# Shaping a helical minibinder against a bacterial PilZ domain

The binder covers a patch of β-strands and adjoining loops on a bacterial PilZ domain-containing protein. This surface mixes hydrophobic side chains with polar groups and positively charged arginines, and the 70-residue minibinder lays two helices across it. All structures and binding effects described here are computed predictions, not measurements.

Target sequence: MAYTGPERRRYPRIDGRFVVSYRLLDDENNVDVTQTKNLSIGGLLFTTNRPFEVGSNIALEIRLPYDRSPIMLICKVVDSREITKNLIYDTRVKFIATDKRHIKTLSQTVDFYLKKGDTK

Starting binder: MSEKEKIQKFLMKNLNASYYMAYELDEEAKRLADKDDEGYEIVSSMLDKVQEFIDSILNALPEVQKIYDN

Predicted starting complex, target first:
Amino acid sequence: MAYTGPERRRYPRIDGRFVVSYRLLDDENNVDVTQTKNLSIGGLLFTTNRPFEVGSNIALEIRLPYDRSPIMLICKVVDSREITKNLIYDTRVKFIATDKRHIKTLSQTVDFYLKKGDTK
Amino acid sequence: MSEKEKIQKFLMKNLNASYYMAYELDEEAKRLADKDDEGYEIVSSMLDKVQEFIDSILNALPEVQKIYDN
């Protein structure tokens, strides 16, 4: 029950289970697949099977419903919290040096889900 | 190995397999969508079900830990 306050972040977040693949930027051989818990145009929260140090760089591919091709994102870890001891972590990242085209696609996805939730 | 560890190992194995299943279903759904193929709805529905199953595993893991912690 840690956080219950209103949205105080720079960008709205949407809840969504989007398939991602990821690896440490400097470790090309250790790619894994998981899914997100939420997404914004500035970052995302996803499930990992180990913690990542704050400041670590992650190469991440996210698969969004409105784009056939996955979007390649370079991310920096801002938090990695243990949810289940030694098994499951919630890892949050912010996007760095994001391509303008990727921002547009992310924004369209976020807007779609926000409108869907707002009109419910 | 304890029963706790056996269940955790079993669930983590299936979680990992399910993530890759979701990846494959997502790829196939998008391939079918590009072709306007009628199979899209079936594959997309299966992706949704796999993702619900993933959530069930993620929710079960802390419960297993609570039951056996001590």

Each trial mutates the template, meaning the best design so far, and is compared with it.

## 1. p.Met12Ser/p.Asp55Lys

The pair p.Met12Ser/p.Asp55Lys comes out far behind in the prediction. In the template, Met12 on the binder's first helix rests against target Leu87 and Ile88. Asp55, on the second helix, forms a salt bridge with target Arg17 and a hydrogen bond with target Gln35.

The variant has no reliable binding pose, so its contacts are unknown. Serine offers little hydrophobic surface, and lysine would bring a positive charge near an arginine. Either could be responsible, and neither is kept.

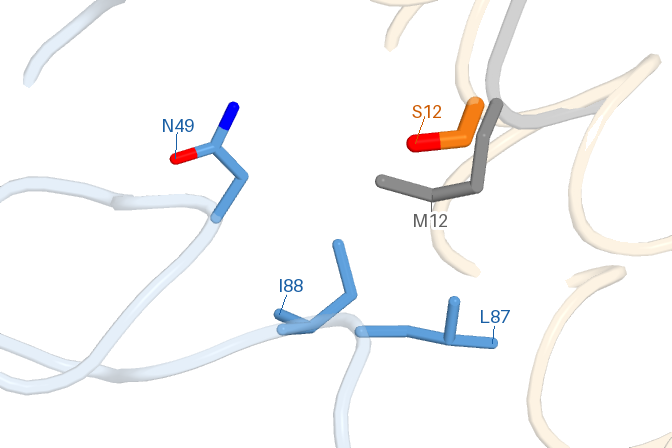
The p.Met12Ser site near target Asn49, Leu87 and Ile88, with the old side chain gray, the new one orange and target residues blue, as in all close-ups. In every panel, a dashed line is a polar contact in that particular model; the text counts only contacts that most of the models share.

## 2. p.Asp34Gly

With p.Asp34Gly, the score is essentially unchanged. Asp34, in the binder's loop, lies against target Arg68 and forms a salt bridge with it, whereas glycine makes no lasting contact. The backbone of binder Ala33 gains a hydrogen bond to Arg68, while that of binder Gln51 loses one to target Arg17.

The salt bridge appears dispensable, perhaps because the neighboring backbone offers the arginine another partner. The template retains Asp34.

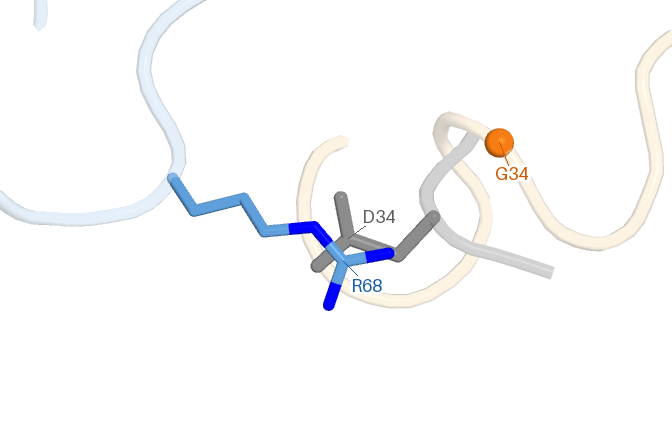
The p.Asp34Gly site beside target Arg68.

## 3. p.Asn16Gln/p.Asp55Phe

Together, p.Asn16Gln/p.Asp55Phe are predicted to destabilize the complex severely, and no dependable pose emerges. Binder Asn16 only grazes target Asp32, so there is little contact to lose there. Phenylalanine at 55, however, can replace neither the salt bridge to target Arg17 nor the hydrogen bond to Gln35. That makes it the likelier cause, although the pair cannot be separated. Both are dropped.

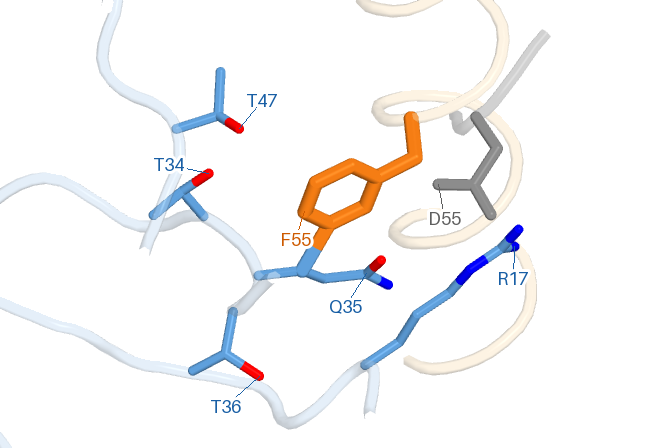
The p.Asp55Phe site among target Arg17, Thr34, Gln35, Thr36 and Thr47.

## 4. p.Tyr20Met/p.Tyr23Ile

The p.Tyr20Met/p.Tyr23Ile variant is far inferior by the score and is discarded. Both tyrosines sit on the binder's first helix and touch target Val33, with Tyr23 also reaching Val19 and Arg63.

The variant cannot be placed on the target with confidence. A flat aromatic ring can cover valines and lie along an arginine, which flexible methionine and shorter, branched isoleucine may do less well. Which tyrosine matters more is unresolved.

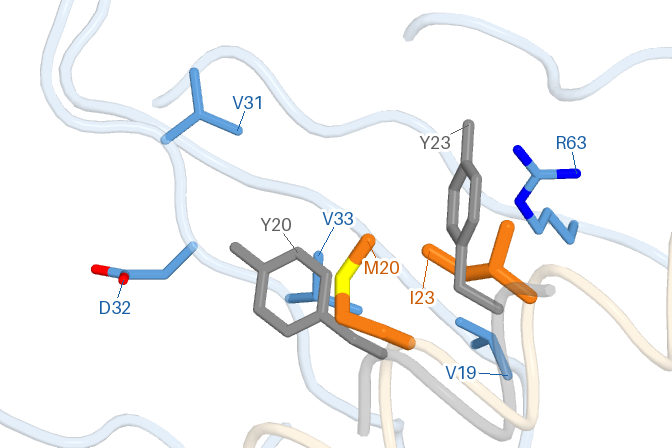
The p.Tyr20Met/p.Tyr23Ile sites near target Val19, Val33 and Arg63.

## 5. p.Gln65Val

The mutation p.Gln65Val comes out roughly level in the prediction. Gln65, late in the binder's second helix, hydrogen-bonds to the backbone of target Lys85. Valine's side chain cannot do this and merely brushes target Thr84. Elsewhere, binder Tyr23 gains a hydrogen bond to target Arg63.

The bond to Lys85 may be worth little, or the new one may offset its loss. Gln65 stays in the template.

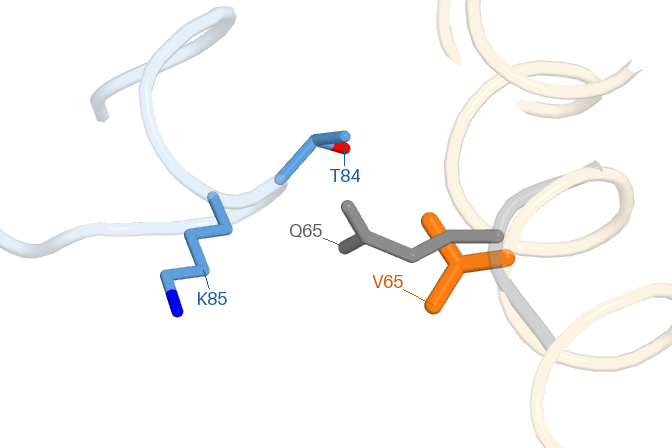
The p.Gln65Val site next to target Thr84 and Lys85.

## 6. p.Met12Glu/p.Glu27Arg

The combination p.Met12Glu/p.Glu27Arg falls behind in the prediction and is not adopted. Where binder Met12 covers target Leu87 and Ile88, glutamate hardly reaches Leu87. On the same helix, Glu27 forms a salt bridge with target Arg63, which the new arginine only skims.

Binder Gln65 gains contact with target Thr84, but binder Lys30 loses its packing against Arg68, and the Gln51 backbone loses its bond to Arg17. Both a charge on a hydrophobic patch and two facing positive charges are plausible costs.

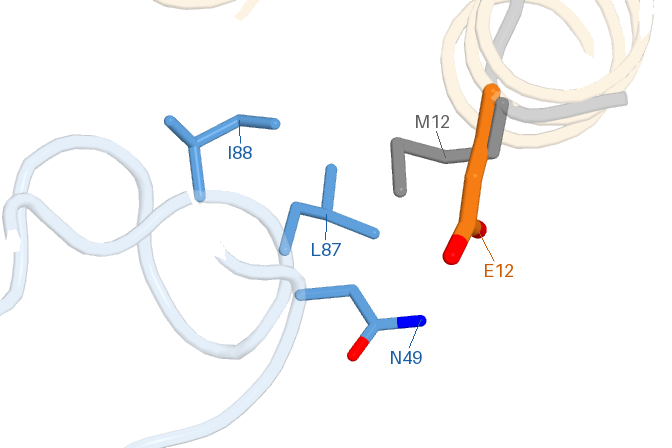
The p.Met12Glu site near target Asn49, Leu87 and Ile88.

## 7. p.Gln51His

On its own, p.Gln51His is predicted to stabilize the complex, and it enters the template. Gln51, on the binder's second helix, lies against target Arg17 and hydrogen-bonds to its backbone. Histidine preserves these contacts, though a further bond from the binder's own backbone disappears. It also packs against target Phe18 and hydrogen-bonds to Gln35.

Nearby, binder Asp55 now packs against target Arg17, and binder Leu58 against Thr47. Histidine probably suits this mixed site because it combines a flat packing surface with nitrogens that can form hydrogen bonds.

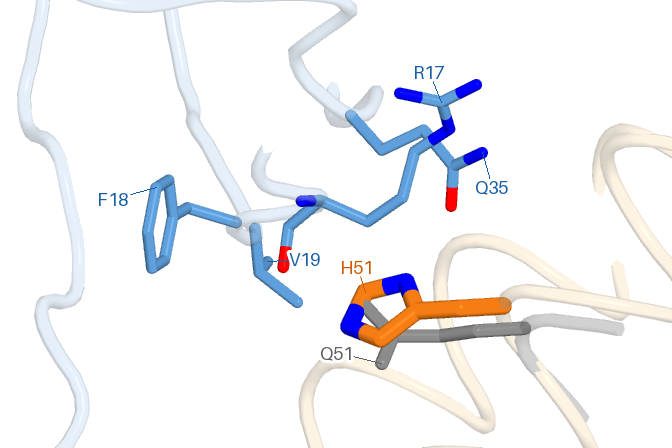
The p.Gln51His site with target Arg17, Phe18, Val19 and Gln35.

## 8. p.Gln8Tyr/p.Tyr19Phe

Introducing p.Gln8Tyr/p.Tyr19Phe leaves predicted stability about the same. At binder position 8, tyrosine touches target Leu87 just as glutamine does. Further along the first helix, phenylalanine keeps Tyr19's packing against target Val33, Thr34 and Gln35 and adds Thr47, but gives up the hydrogen bond to Thr34.

That bond therefore seems optional, although gains and losses could be cancelling. The template is unchanged.

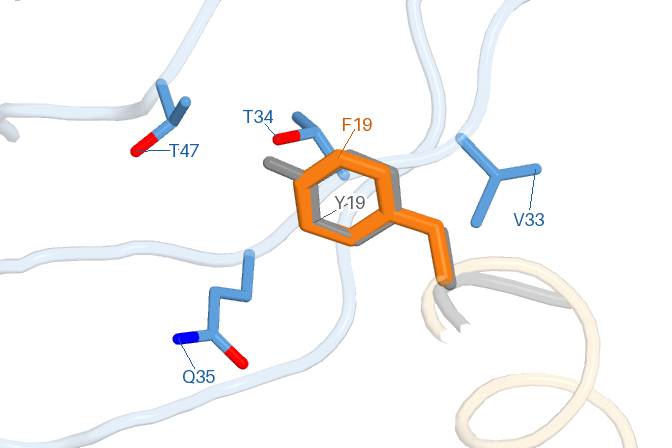
The p.Tyr19Phe site over target Val33, Thr34, Gln35 and Thr47.

## 9. p.His51Phe/p.Leu61Tyr

By the score, p.His51Phe/p.Leu61Tyr is greatly inferior, and the variant finds no convincing pose. Phenylalanine lacks the nitrogens with which binder His51 can bond to target Gln35 and the Arg17 backbone. Further down the second helix, Leu61 nestles against target Thr84 and Ile88, where tyrosine may be too bulky. This trial cannot divide the blame, and neither mutation is kept.

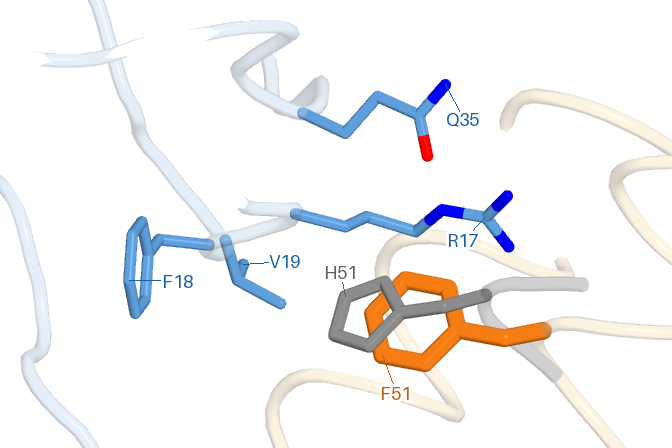
The p.His51Phe site near target Arg17, Phe18, Val19 and Gln35.

## 10. p.Asp55Ile/p.Leu61Ile

A large predicted destabilization follows p.Asp55Ile/p.Leu61Ile, again without a trustworthy pose. Isoleucine at binder position 55 cannot make aspartate's polar interactions with target Arg17 and Gln35. At 61 it preserves leucine's size but moves the branch toward the backbone, which could spoil the fit against target Thr84 and Ile88. Isoleucine also favors helices less than leucine does. The pair is set aside.

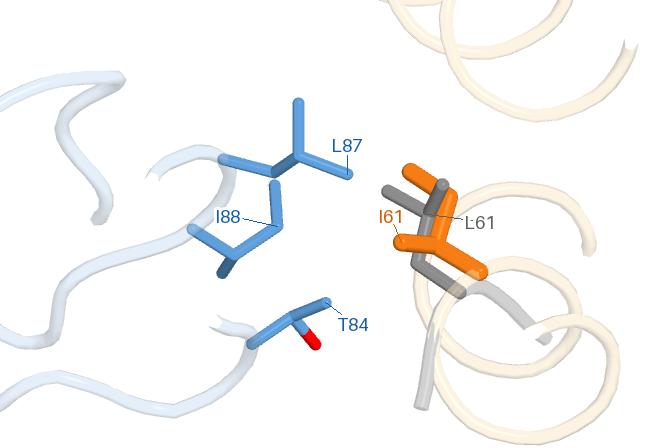
The p.Leu61Ile site beside target Thr84, Leu87 and Ile88.

## 11. p.Tyr19Leu/p.Ala33Leu

The pair p.Tyr19Leu/p.Ala33Leu comes out ahead in the prediction and becomes part of the template. Binder Leu19 still packs against target Thr34 and Gln35, but lacks tyrosine's contact with Val33 and its hydrogen bond to Thr34. In the binder's loop, Ala33 has no consistent contact, whereas Leu33 bonds through its backbone to target Arg68. Binder Gln65 gains packing against target Thr84 and Lys85, while binder Glu27 loses its packing against Arg63.

The loop bond does not require leucine, since Ala33 makes it in trial 2. The binder may simply settle better overall, but the contacts give no clear explanation, and neither mutation can be credited alone.

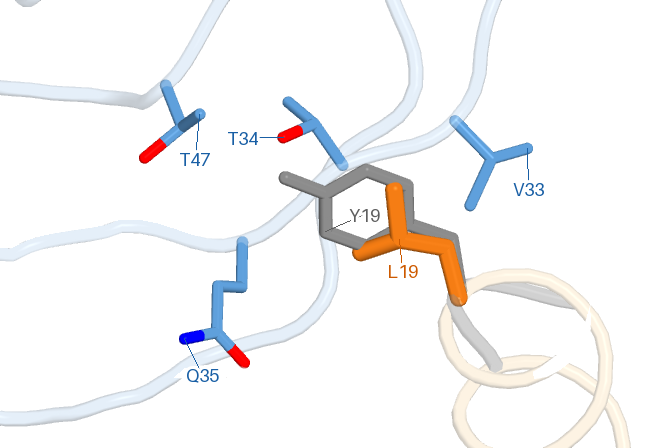
The p.Tyr19Leu site over target Val33, Thr34, Gln35 and Thr47.

## 12. p.Asp55Met

The single mutation p.Asp55Met lands far behind in the prediction. Methionine touches target Arg17 and Lys37, but the salt bridge to Arg17 and the hydrogen bond to Gln35 are gone. Binder Leu19 also loses contact with Gln35, and binder Gln65 stops packing against target Lys85.

This isolates position 55. Together with the lysine, phenylalanine and isoleucine variants, it suggests that the site needs a negatively charged hydrogen-bond acceptor, for which packing is no substitute. Asp55 stays.

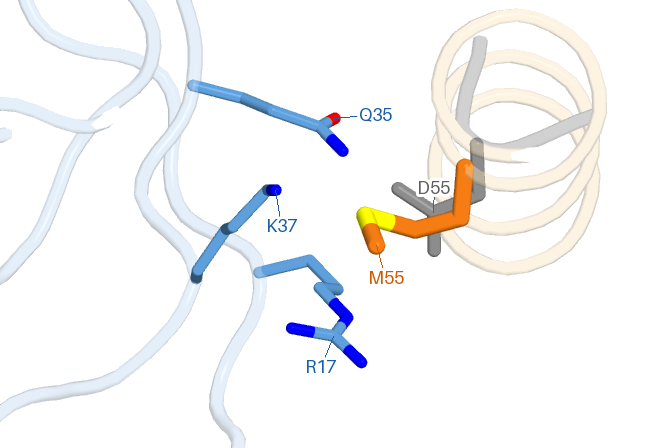
The p.Asp55Met site with target Arg17, Gln35 and Lys37.

## 13. p.Leu61Met

Although chemically conservative, p.Leu61Met is predicted to destabilize the complex strongly. Methionine retains leucine's contacts with target Thr84 and Ile88 and adds Leu87. The losses are distant: binder Tyr23 leaves target Val33, binder Lys30 stops packing against Arg68, and binder Asp34 loses its salt bridge to Arg68.

The longer side chain may shift how the whole binder sits. The tyrosine and isoleucine variants, though both carry a second mutation, are also consistent with a need for leucine's particular shape. The template keeps Leu61.

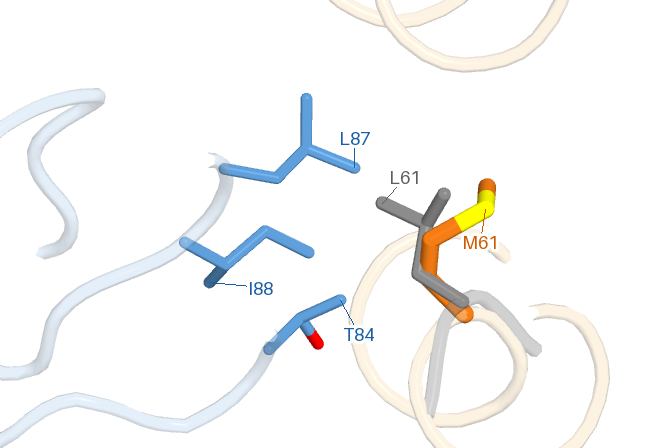
The p.Leu61Met site beside target Thr84, Leu87 and Ile88.

## 14. p.Lys30Glu

The charge reversal p.Lys30Glu is inferior by the score and is not retained. Lys30, late in the binder's first helix, hydrogen-bonds to the backbone of target Leu64, lies against Arg68 and bonds to it through its own backbone. Glutamate trades all this for packing and a salt bridge with target Arg63.

Binder Tyr23 loses both its packing and its hydrogen bond with Arg63, and binder Leu19 leaves target Gln35, while binder Asp26 gains contact with Val19. The new salt bridge may thus compete with existing interactions. Glutamate's carboxylate also cannot donate a hydrogen bond to a backbone carbonyl as lysine can.

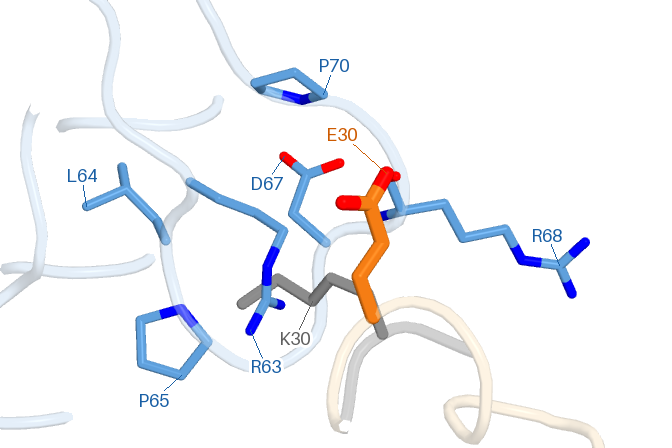
The p.Lys30Glu site near target Arg63, Leu64, Pro65, Asp67 and Arg68.

## 15. p.His51Phe

Taken alone, p.His51Phe comes out behind in the prediction. Like histidine, phenylalanine packs against target Arg17, Phe18 and Gln35, and it reaches Val19 too. However, the hydrogen bonds to Gln35 and the Arg17 backbone vanish, and binder Gln65 loses contact with target Thr84.

Histidine's advantage therefore seems to depend on its polar atoms as well as its ring, and it stays. The setback is smaller than in trial 9, hinting that Tyr61 contributes there, although the templates differ.

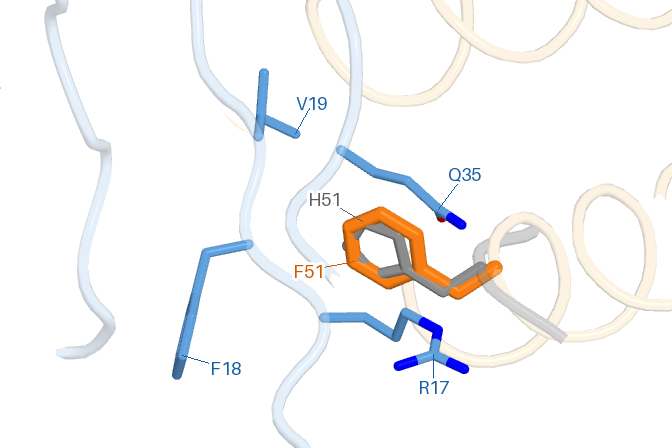
The p.His51Phe site among target Arg17, Phe18, Val19 and Gln35.

## 16. p.Tyr40Lys

The p.Tyr40Lys variant is much inferior by the score, has no reliable pose and is discarded. Tyr40, early in the binder's second helix, makes only glancing contact with target Pro65, so the interface contacts do not explain the result. The ring might support the binder's own fold, or lysine might be unwelcome near this arginine-bearing part of the target.

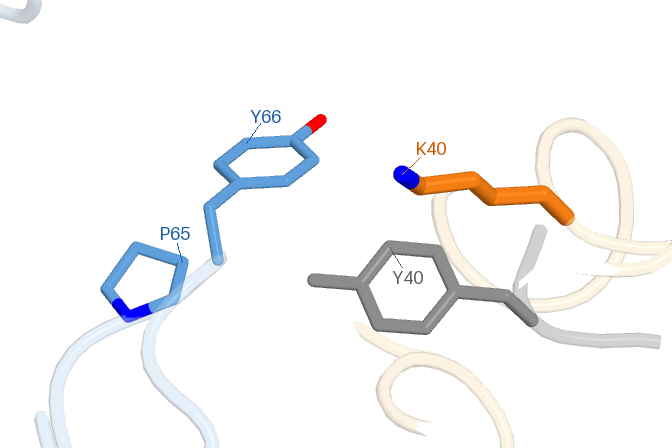
The p.Tyr40Lys variant laid onto the template's pose, near target Pro65 and Tyr66.

## The resulting design and the target's preferences

The best design carries p.Tyr19Leu/p.Ala33Leu/p.Gln51His. It comes out far ahead of the starting binder in the prediction, and its interface is modelled with confidence.

Final binder: MSEKEKIQKFLMKNLNASLYMAYELDEEAKRLLDKDDEGYEIVSSMLDKVHEFIDSILNALPEVQKIYDN

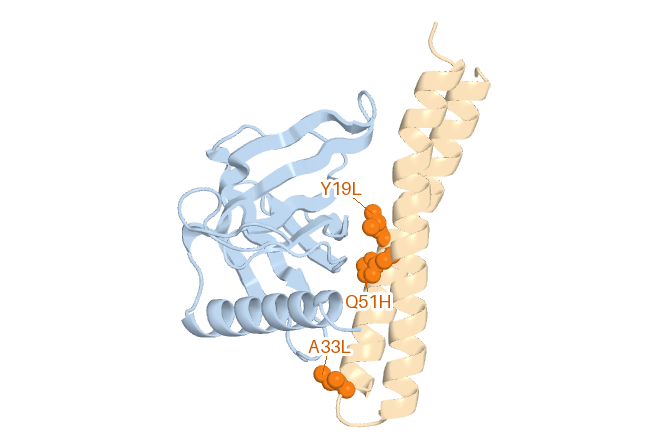
The whole final complex, with the target pale blue, the binder pale orange and side chains that differ from the start as orange spheres.

The predictions favor a polar anchor on the binder's second helix: aspartate at 55 and histidine at 51, both facing target Arg17 and Gln35. Around target Ile88 they favor well-fitted hydrophobic side chains, particularly leucine at binder position 61. Binder Leu58 and Met12 also cover this patch, though neither is tested alone.

On the first helix, the predictions favor lysine at 30, bonding to the backbone of target Leu64, and support keeping the Tyr20 and Tyr23 pair over target Val33. Binder Tyr23 and Asp26 also engage target Arg63. Leucines at binder positions 19 and 33 are favored as a pair, while positions 8, 34 and 65 tolerate the replacements tried.

The changes to avoid, according to the predictions, are hydrophobic or positive side chains at binder position 55, a purely nonpolar ring at 51, a reshaped side chain at 61, glutamate at 30 and lysine at 40. An added contact is a poor guide by itself, since several disfavored variants touch a new target residue while losing hydrogen bonds or contacts elsewhere.